# A nanobody against a RiboL-PSP-HEPN domain-containing protein

The surface covered by this nanobody, on a RiboL-PSP-HEPN domain-containing protein from Nostocales, had two parts: a short loop with its flanking helical residues, and the largely hydrophobic end of the C-terminal helix.

Target sequence: MKHETDNATKTYLKLKMFELQGYDKFHQLRKLDYRPSNLGFGANVKTGDIVRFASRIRLAKSFRGIKVEGYSQETVSGYDAFFIVFLTHSALEQFLKINSLDSKTLCSLIATYNSEKVIQEFIKKDKEGKLYNFLYEKLQDKKLKAKLNECRNQKNTNVADLSASIRHIFAHGYLCAHTNGIYPKNVSSICTSISDFLLNFMDAEFSKKIEEFYKKLYMN

Starting nanobody: ELQLVESGGGLVQAGGSLTVSCAASGRSISGYTLGWSRQAPGKERELVAVISTGSNTLYADTVKGRFTISRDNAKNTLYLQMNSLKPEDTAMYYCAAKLPGDFDFVYWGQGTQVTVSG

Backbone model:
């Protein structure tokens, strides 16, 4: 009994740590009869859209790797890195939808979070540009290829273009942990940097919107 | 049309308790989000408490643990129980109503004065 209660408490605390920042306050406002549009989300955004966004965040934050038989731990760690970016980018797609953000606005907003440091870390960790060259070669979308090239040249600091490139190529089965001499530890470091940045960015923006609404509410 | 009338205000000593009431007429309160706001002389009106159509509540930090908002839809009445009153709680107390999904409270009573001495 005591051991089982301790485990349930630990599970609850872990799940709360992985929750979208500000999500509990969002639910409080919903229970007070406020709609997403009152809170500054897009006019057609429903509560379910916010719930799905939060679910994607929780999944990305709580992801601890895959279990696959017959693969080395080094190979699995490379796939884990690609999966975390995939899950993180899935959350970002929902984030854009609920906030009705276009690419220009997203780029400007991301830049206010020192996104250039993530781009610099990508360039630094990608020895001889092997990951970049692989992504660039395999991408078919000309607009995304141009954005990826601009990241390489430090003319584009939109970290979401990196996550989109990785997610796209991974989803189409081109990426594996040892492709073209790419070291899994470097891939893991790059992908973790991208994911941590985007998750923190989405947390901060969601929390800011909720807190700004509470300020208005108390002045009413 | 929904009309709101407050009552139960008065003079009370610090540390004391008081209940103010808001009687609604013209329409049932059951479809409305309800609230209490207060305004002290020379100060801006501030939200004190909110109660939703489903009886979920929100309180200002300055009154948490001391004040309790409640609604009785059958009696068409809103209440504010105020305990452990402080001189800074002295204000005109207004009840208010809004439709769910609206931001602004649009129906207001005339207020009832609460004065906390000592």
């Amino acid at each position: 009994m005591k051991h089982e209660t301790d485990n349930a408490t630990k599970t609850y605390l872990k799940l709360k740590m992985f929750e979208l920042q500000g999500y509990d306050k969002f639910h409080q406002l919903r229970k007070l009869d406020y709609r997403p549009s009152n809170l500054g989300f897009g006019a057609n955004v429903k509560t379910g859209d916010i719930v799905r966004f939060a679910s994607r965040i929780r999944l990305a934050k709580s992801f601890r790797g895959i279990k696959v038989e017959g693969y080395s731990q080094e190979t699995v760690s490379g796939y884990d890195a690609f999966f975390i970016v995939f899950l993180t980018h899935s959350a970002l797609e929902q984030f854009l939808k609920i906030n009705s953000l276009d690419s220009k606005t997203l780029c400007s907003l991301i830049a206010t979070y020192n996104s250039e440091k993530v781009i610099q870390e990508f360039i630094k960790k990608d020895k001889e540009g092997k990951l970049y060259n692989f992504l660039y070669e395999k991408l078919q979308d000309k607009k995304l290829k141009a954005k990826l090239n601009e990241c390489r040249n430090q003319k584009n600091t939109n970290v979401a273009d990196l996550s989109a490139s990785i997610r796209h190529i991974f989803a189409h089965g081109y990426l594996c942990a040892h492709t073209n001499g790419i070291y899994p530890k470097n891939v893991s470091s790059i992908c973790t940097s991208i994911s941590d940045f985007l998750l923190n960015f989405m947390d901060a923006e969601f929390s800011k919107k909720i807190e700004e609404f509470y300020k208005k509410l108390y002045m009413n | 049309e929904l009309q709101l009338v407050e009552s139960g205000g008065g003079l009370v000593q610090a540390g004391g308790s008081l209940t103010v009431s808001c009687a609604a007429s013209g329409r049932s309160i059951s479809g409305y989000t309800l609230g209490w706001s207060r305004q002290a002389p020379g100060k801006e009106r501030e939200l004190v408490a909110v109660i939703s159509t489903g009886s979920n509540t929100l309180y200002a930090d300055t009154v948490k643990g001391r004040f309790t908002i409640s609604r009785d839809n059958a009696k068409n009445t809103l209440y504010l129980q105020m305990n452990s009153l402080k001189p800074e709680d002295t204000a005109m107390y207004y009840c208010a109503a809004k439709l769910p999904g609206d931001f602004d409270f649009v129906y207001w009573g005339q207020g009832t004065q609460v004065t906390v001495s000592g």

Numbering is sequential along each chain, not by an antibody scheme. All three of the binder's complementarity-determining regions (CDRs) met target Lys31 to Asn38, while CDR2, CDR3 and the framework covered target Phe213 to Asn220. Structures and binding effects alike were predicted by a model, so they are plausible estimates rather than measurements. Each round made one swap in the baseline, the best design up to that point.

## Round 1: L58I

Binder Leu58, in CDR2, lay against target Leu32, Tyr214 and Tyr218. With isoleucine there, the design ranked far worse and had no reliable placement on the target. Moving the branch nearer the backbone probably spoiled a close hydrophobic fit.

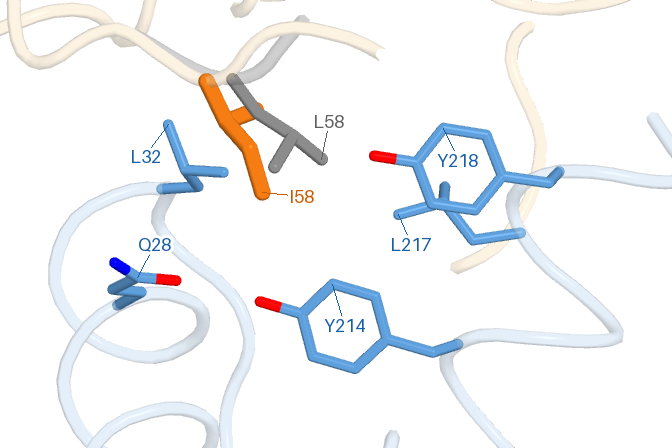
L58I, with the old side chain gray, the new one orange, and target residues including Leu32, Tyr214 and Tyr218 blue. Only one of the repeated predictions is pictured each time, with dashes for its possible hydrogen bonds; the text counts only contacts that most of the models share.

## Round 2: D104E

Asp104 in CDR3, which only grazed target Asn220, was lengthened to glutamate. The predicted effect was neutral, and the baseline stayed. Glu104 made no consistent target contact, suggesting that this acid mattered little to recognition.

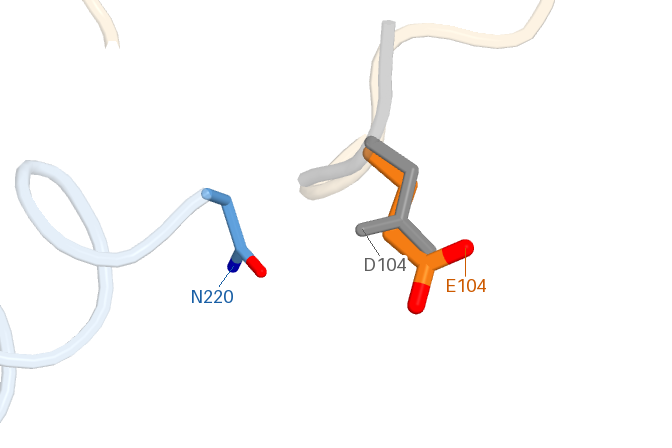
D104E beside target Asn220.

## Round 3: L58M

Methionine replaced binder Leu58 in its seat against target Leu32, Tyr214 and Tyr218. The predicted effect was negative, and the binding geometry became uncertain. A flexible, unbranched chain may have filled the space less snugly, despite being hydrophobic.

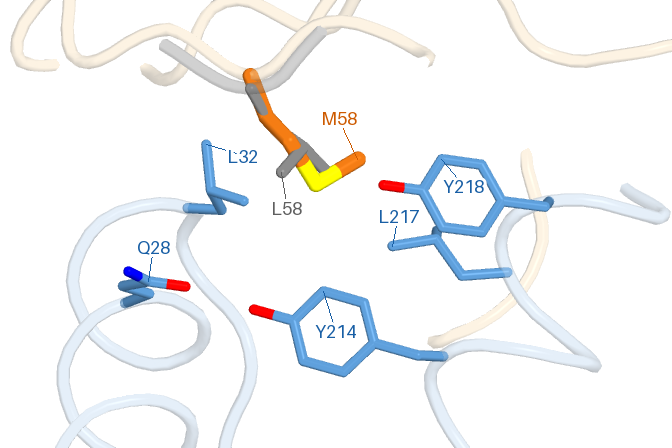
L58M with target Leu32, Tyr214 and Tyr218.

## Round 4: K98L

Lys98 in CDR3, which rested on target Tyr34, became leucine. The variant ranked worse, with no dependable arrangement of the complex. Leucine is shorter and lacks a charged, hydrogen-bonding tip, and either loss could have been responsible.

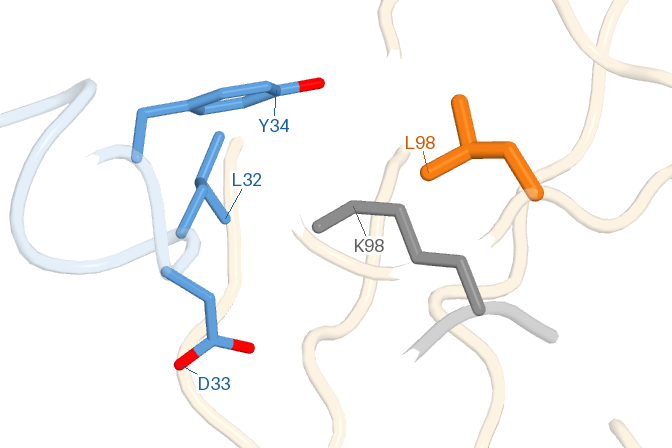
K98L near target Leu32, Asp33 and Tyr34.

## Round 5: L58F

This swap put phenylalanine where binder Leu58 met target Leu32, Tyr214 and Tyr218. It ranked far worse, and the nanobody could not be placed with confidence. Aromatic rings often pair well with tyrosines, but this one was probably too broad and rigid for the space.

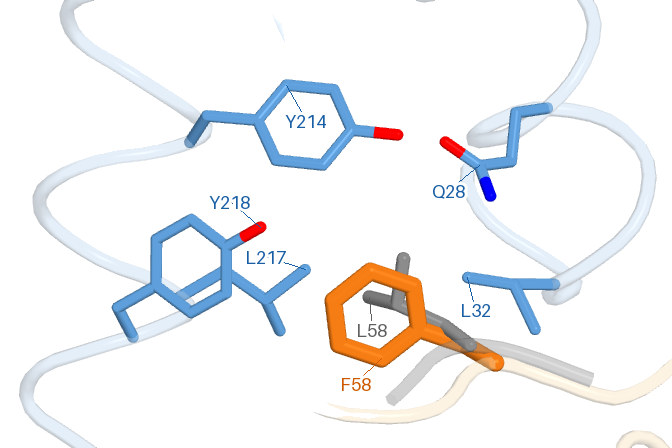
L58F among target Leu32, Tyr214 and Tyr218.

## Round 6: P100A

Pro100 in CDR3, lying against target Asp33, was changed to alanine. The predicted effect was positive, and the variant became the baseline. Ala100 kept the contact, and binder Thr53 now also pressed against Asp33. Removing proline's backbone constraint may have let the CDRs settle more closely around the aspartate.

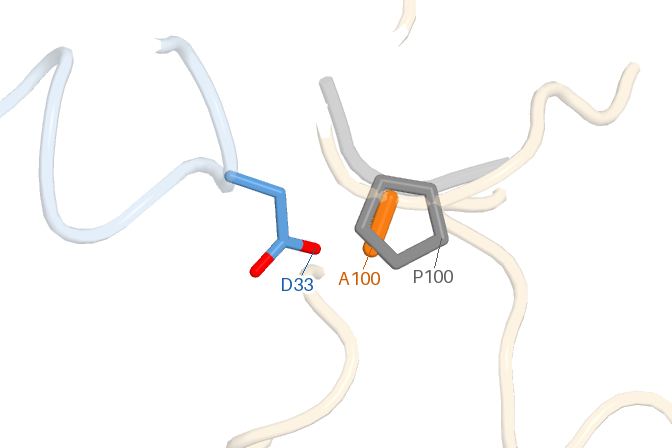
P100A beside target Asp33.

## Round 7: F105Y

Phe105 in CDR3, in only glancing contact with target Tyr34, gained a hydroxyl by becoming tyrosine. The design ranked worse. Tyr105 met Tyr34 just as lightly, so the contacts did not explain the decline.

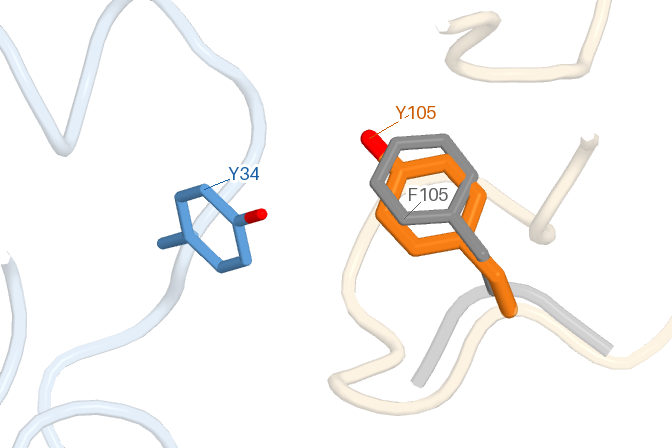
F105Y near target Tyr34.

## Round 8: S52T

Ser52 in CDR2 hydrogen-bonded to the backbone of target Lys31 and nestled against Leu32. Swapping it for threonine had a strongly negative predicted effect, leaving no trustworthy binding geometry. Since threonine retains a hydroxyl, its extra methyl group likely crowded this close approach to the target backbone.

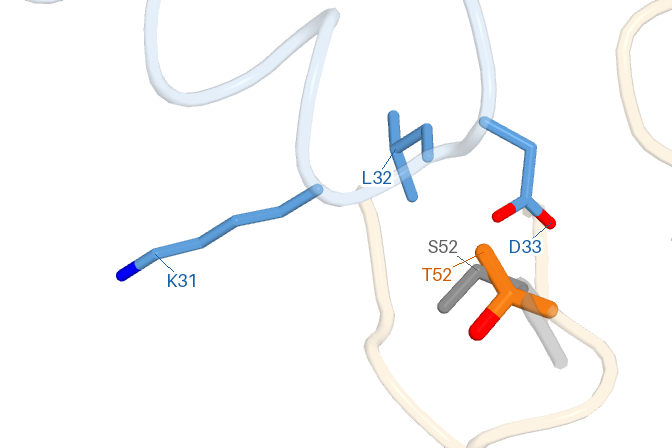
S52T with target Lys31, Leu32 and Asp33.

## Round 9: V50I

Val50 in CDR2, which scarcely reached target Leu32, was enlarged to isoleucine. This design ranked better and was carried forward, with P100A retained. Ile50 lay against both Leu32 and Leu217 of the target, so the added carbon plausibly filled a hydrophobic gap between the two parts of the site.

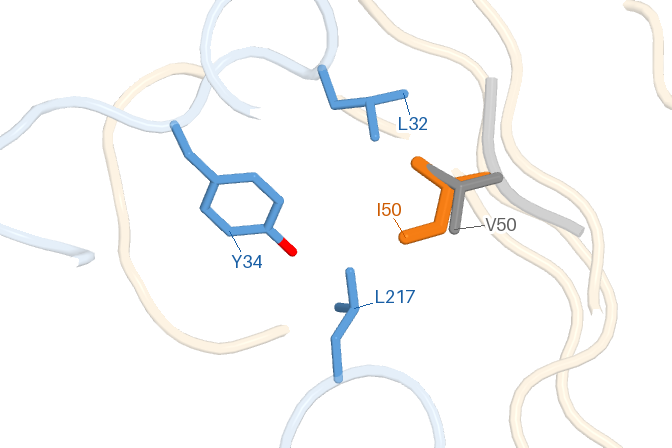
V50I with target Leu32, Tyr34 and Leu217.

## Round 10: F103A

Phe103 in CDR3, which in this baseline contacted target Asn38 and Phe213, was cut back to alanine. The predicted effect was positive, and the swap joined the baseline. Ala103 kept only the Asn38 contact. Elsewhere, framework Arg45 came to rest on target Asn220, while binder Ile50 lost its packing with Leu32. Removing the ring may have let the nanobody shift into a better overall fit.

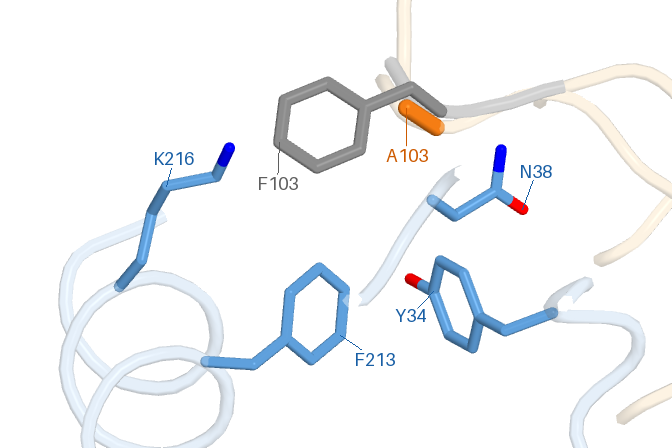
F103A with target Tyr34, Asn38, Phe213 and Lys216.

## Round 11: S52F

Phenylalanine replaced binder Ser52, which still bonded to the backbone of target Lys31 and touched Leu32. The variant ranked far worse, and no convincing complex emerged. The ring could not supply serine's hydrogen bond and was presumably much too large.

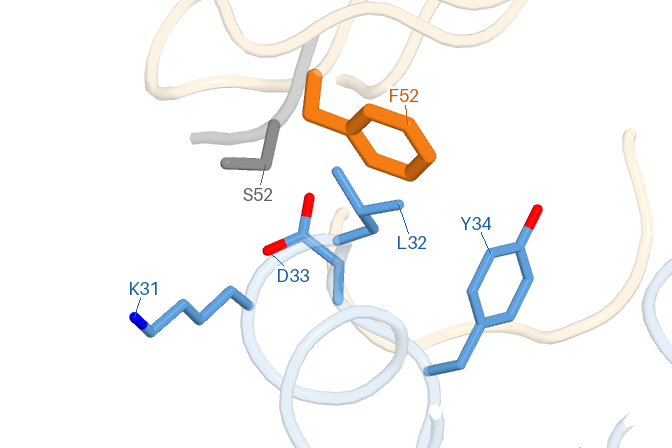
S52F with target Lys31 through Tyr34.

## Round 12: Y59F

Tyr59 in CDR2 merely brushed target Tyr218. With phenylalanine in its place, the design ranked about the same, and the swap was not kept. The contact remained faint, suggesting that the hydroxyl contributed little.

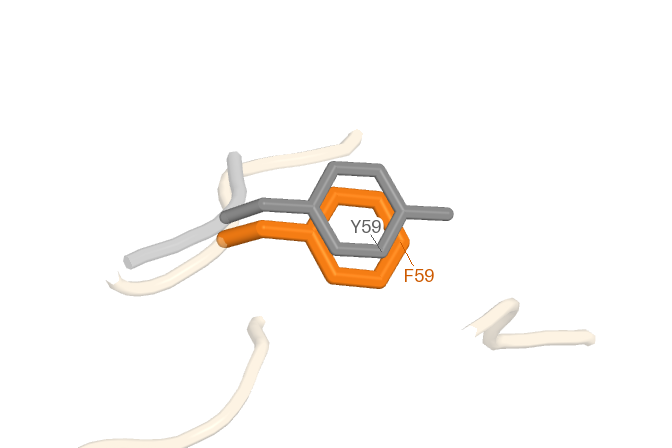
Y59F, with no target residue near enough to be drawn.

## Round 13: N56E

Asn56 in CDR2, which leaned on target Lys31, became glutamate. The predicted effect was neutral, so asparagine stayed. Glu56 touched both Lys31 and Leu32, but an acid beside the lysine brought no evident gain, perhaps because water competes well for surface charges.

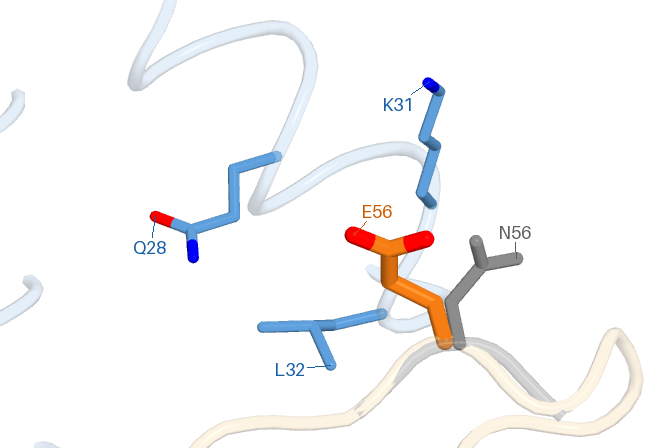
N56E near target Gln28, Lys31 and Leu32.

## Round 14: A103W

Binder Ala103, in contact with target Asn38, was swapped for tryptophan. The result ranked worse. Trp103 touched Asn38 and Phe213, as phenylalanine had. Both aromatics thus trailed alanine, implying that accommodating a ring cost more than reaching Phe213 returned.

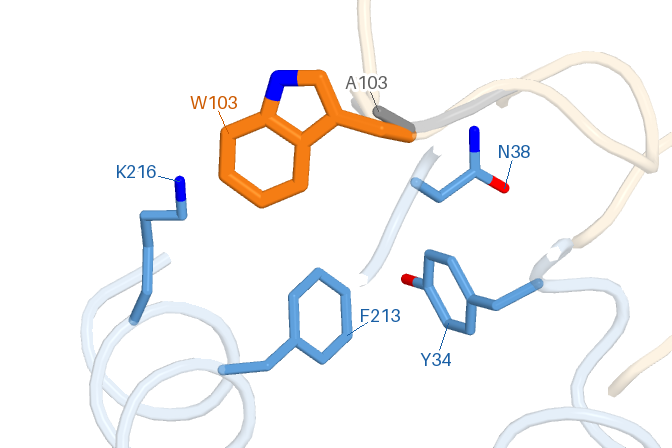
A103W with target Tyr34, Asn38, Phe213 and Lys216.

## Round 15: K98R

Binder Lys98, by now hydrogen-bonded to the backbone of target Asp33 as well as resting on Tyr34, became arginine. The ranking was essentially unchanged, and lysine was retained. Arg98 preserved both contacts and added a hydrogen bond to the backbone of target Leu32. Either long, positively charged donor apparently suited these backbone carbonyls.

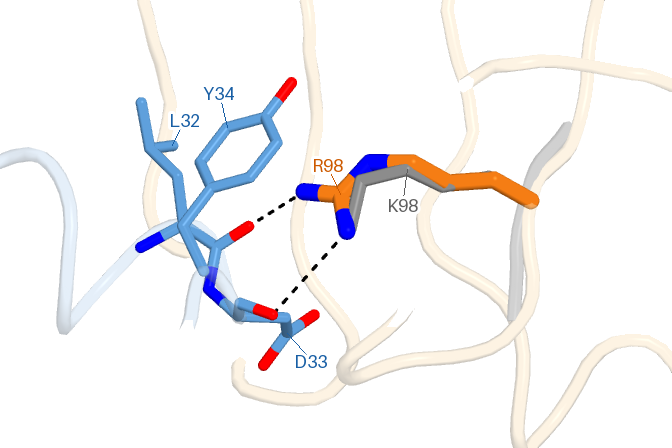
K98R with target Leu32, Asp33 and Tyr34.

## V50I/P100A/F103A

The best design overall carried V50I/P100A/F103A. It ranked far better than the start, and its interface was predicted with confidence.

Final nanobody: ELQLVESGGGLVQAGGSLTVSCAASGRSISGYTLGWSRQAPGKERELVAIISTGSNTLYADTVKGRFTISRDNAKNTLYLQMNSLKPEDTAMYYCAAKLAGDADFVYWGQGTQVTVSG

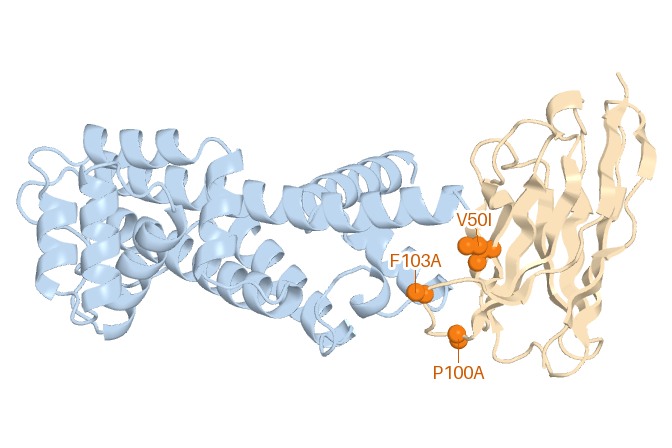
The final complex, with the target pale blue, the binder pale orange and the V50I/P100A/F103A side chains as orange spheres.

## What this target wants from a binder

The predictions favored a polar grip around target Asp33, with hydrogen bonds from binder Thr33, Thr53, Lys98 and the Gly101 backbone. Nearby, they favored a small serine at binder position 52, a long basic side chain at 98, and alanine at 100 and 103.

Against target Leu32 and the C-terminal helix, they favored aliphatic side chains of particular shapes. Binder Leu58 bridged Leu32, Tyr214 and Tyr218, and binder Ile50 met Leu217. Framework Ser37, Arg45 and Leu47 also engaged the target's C-terminal end, though none was varied.

The changes to avoid, by these predictions, were enlarging binder Ser52, reshaping Leu58, and placing leucine at 98, a large aromatic at 103 or tyrosine at 105. The swaps tried at 56, 59 and 104 made little difference. Extra contacts alone did not ensure a better rank.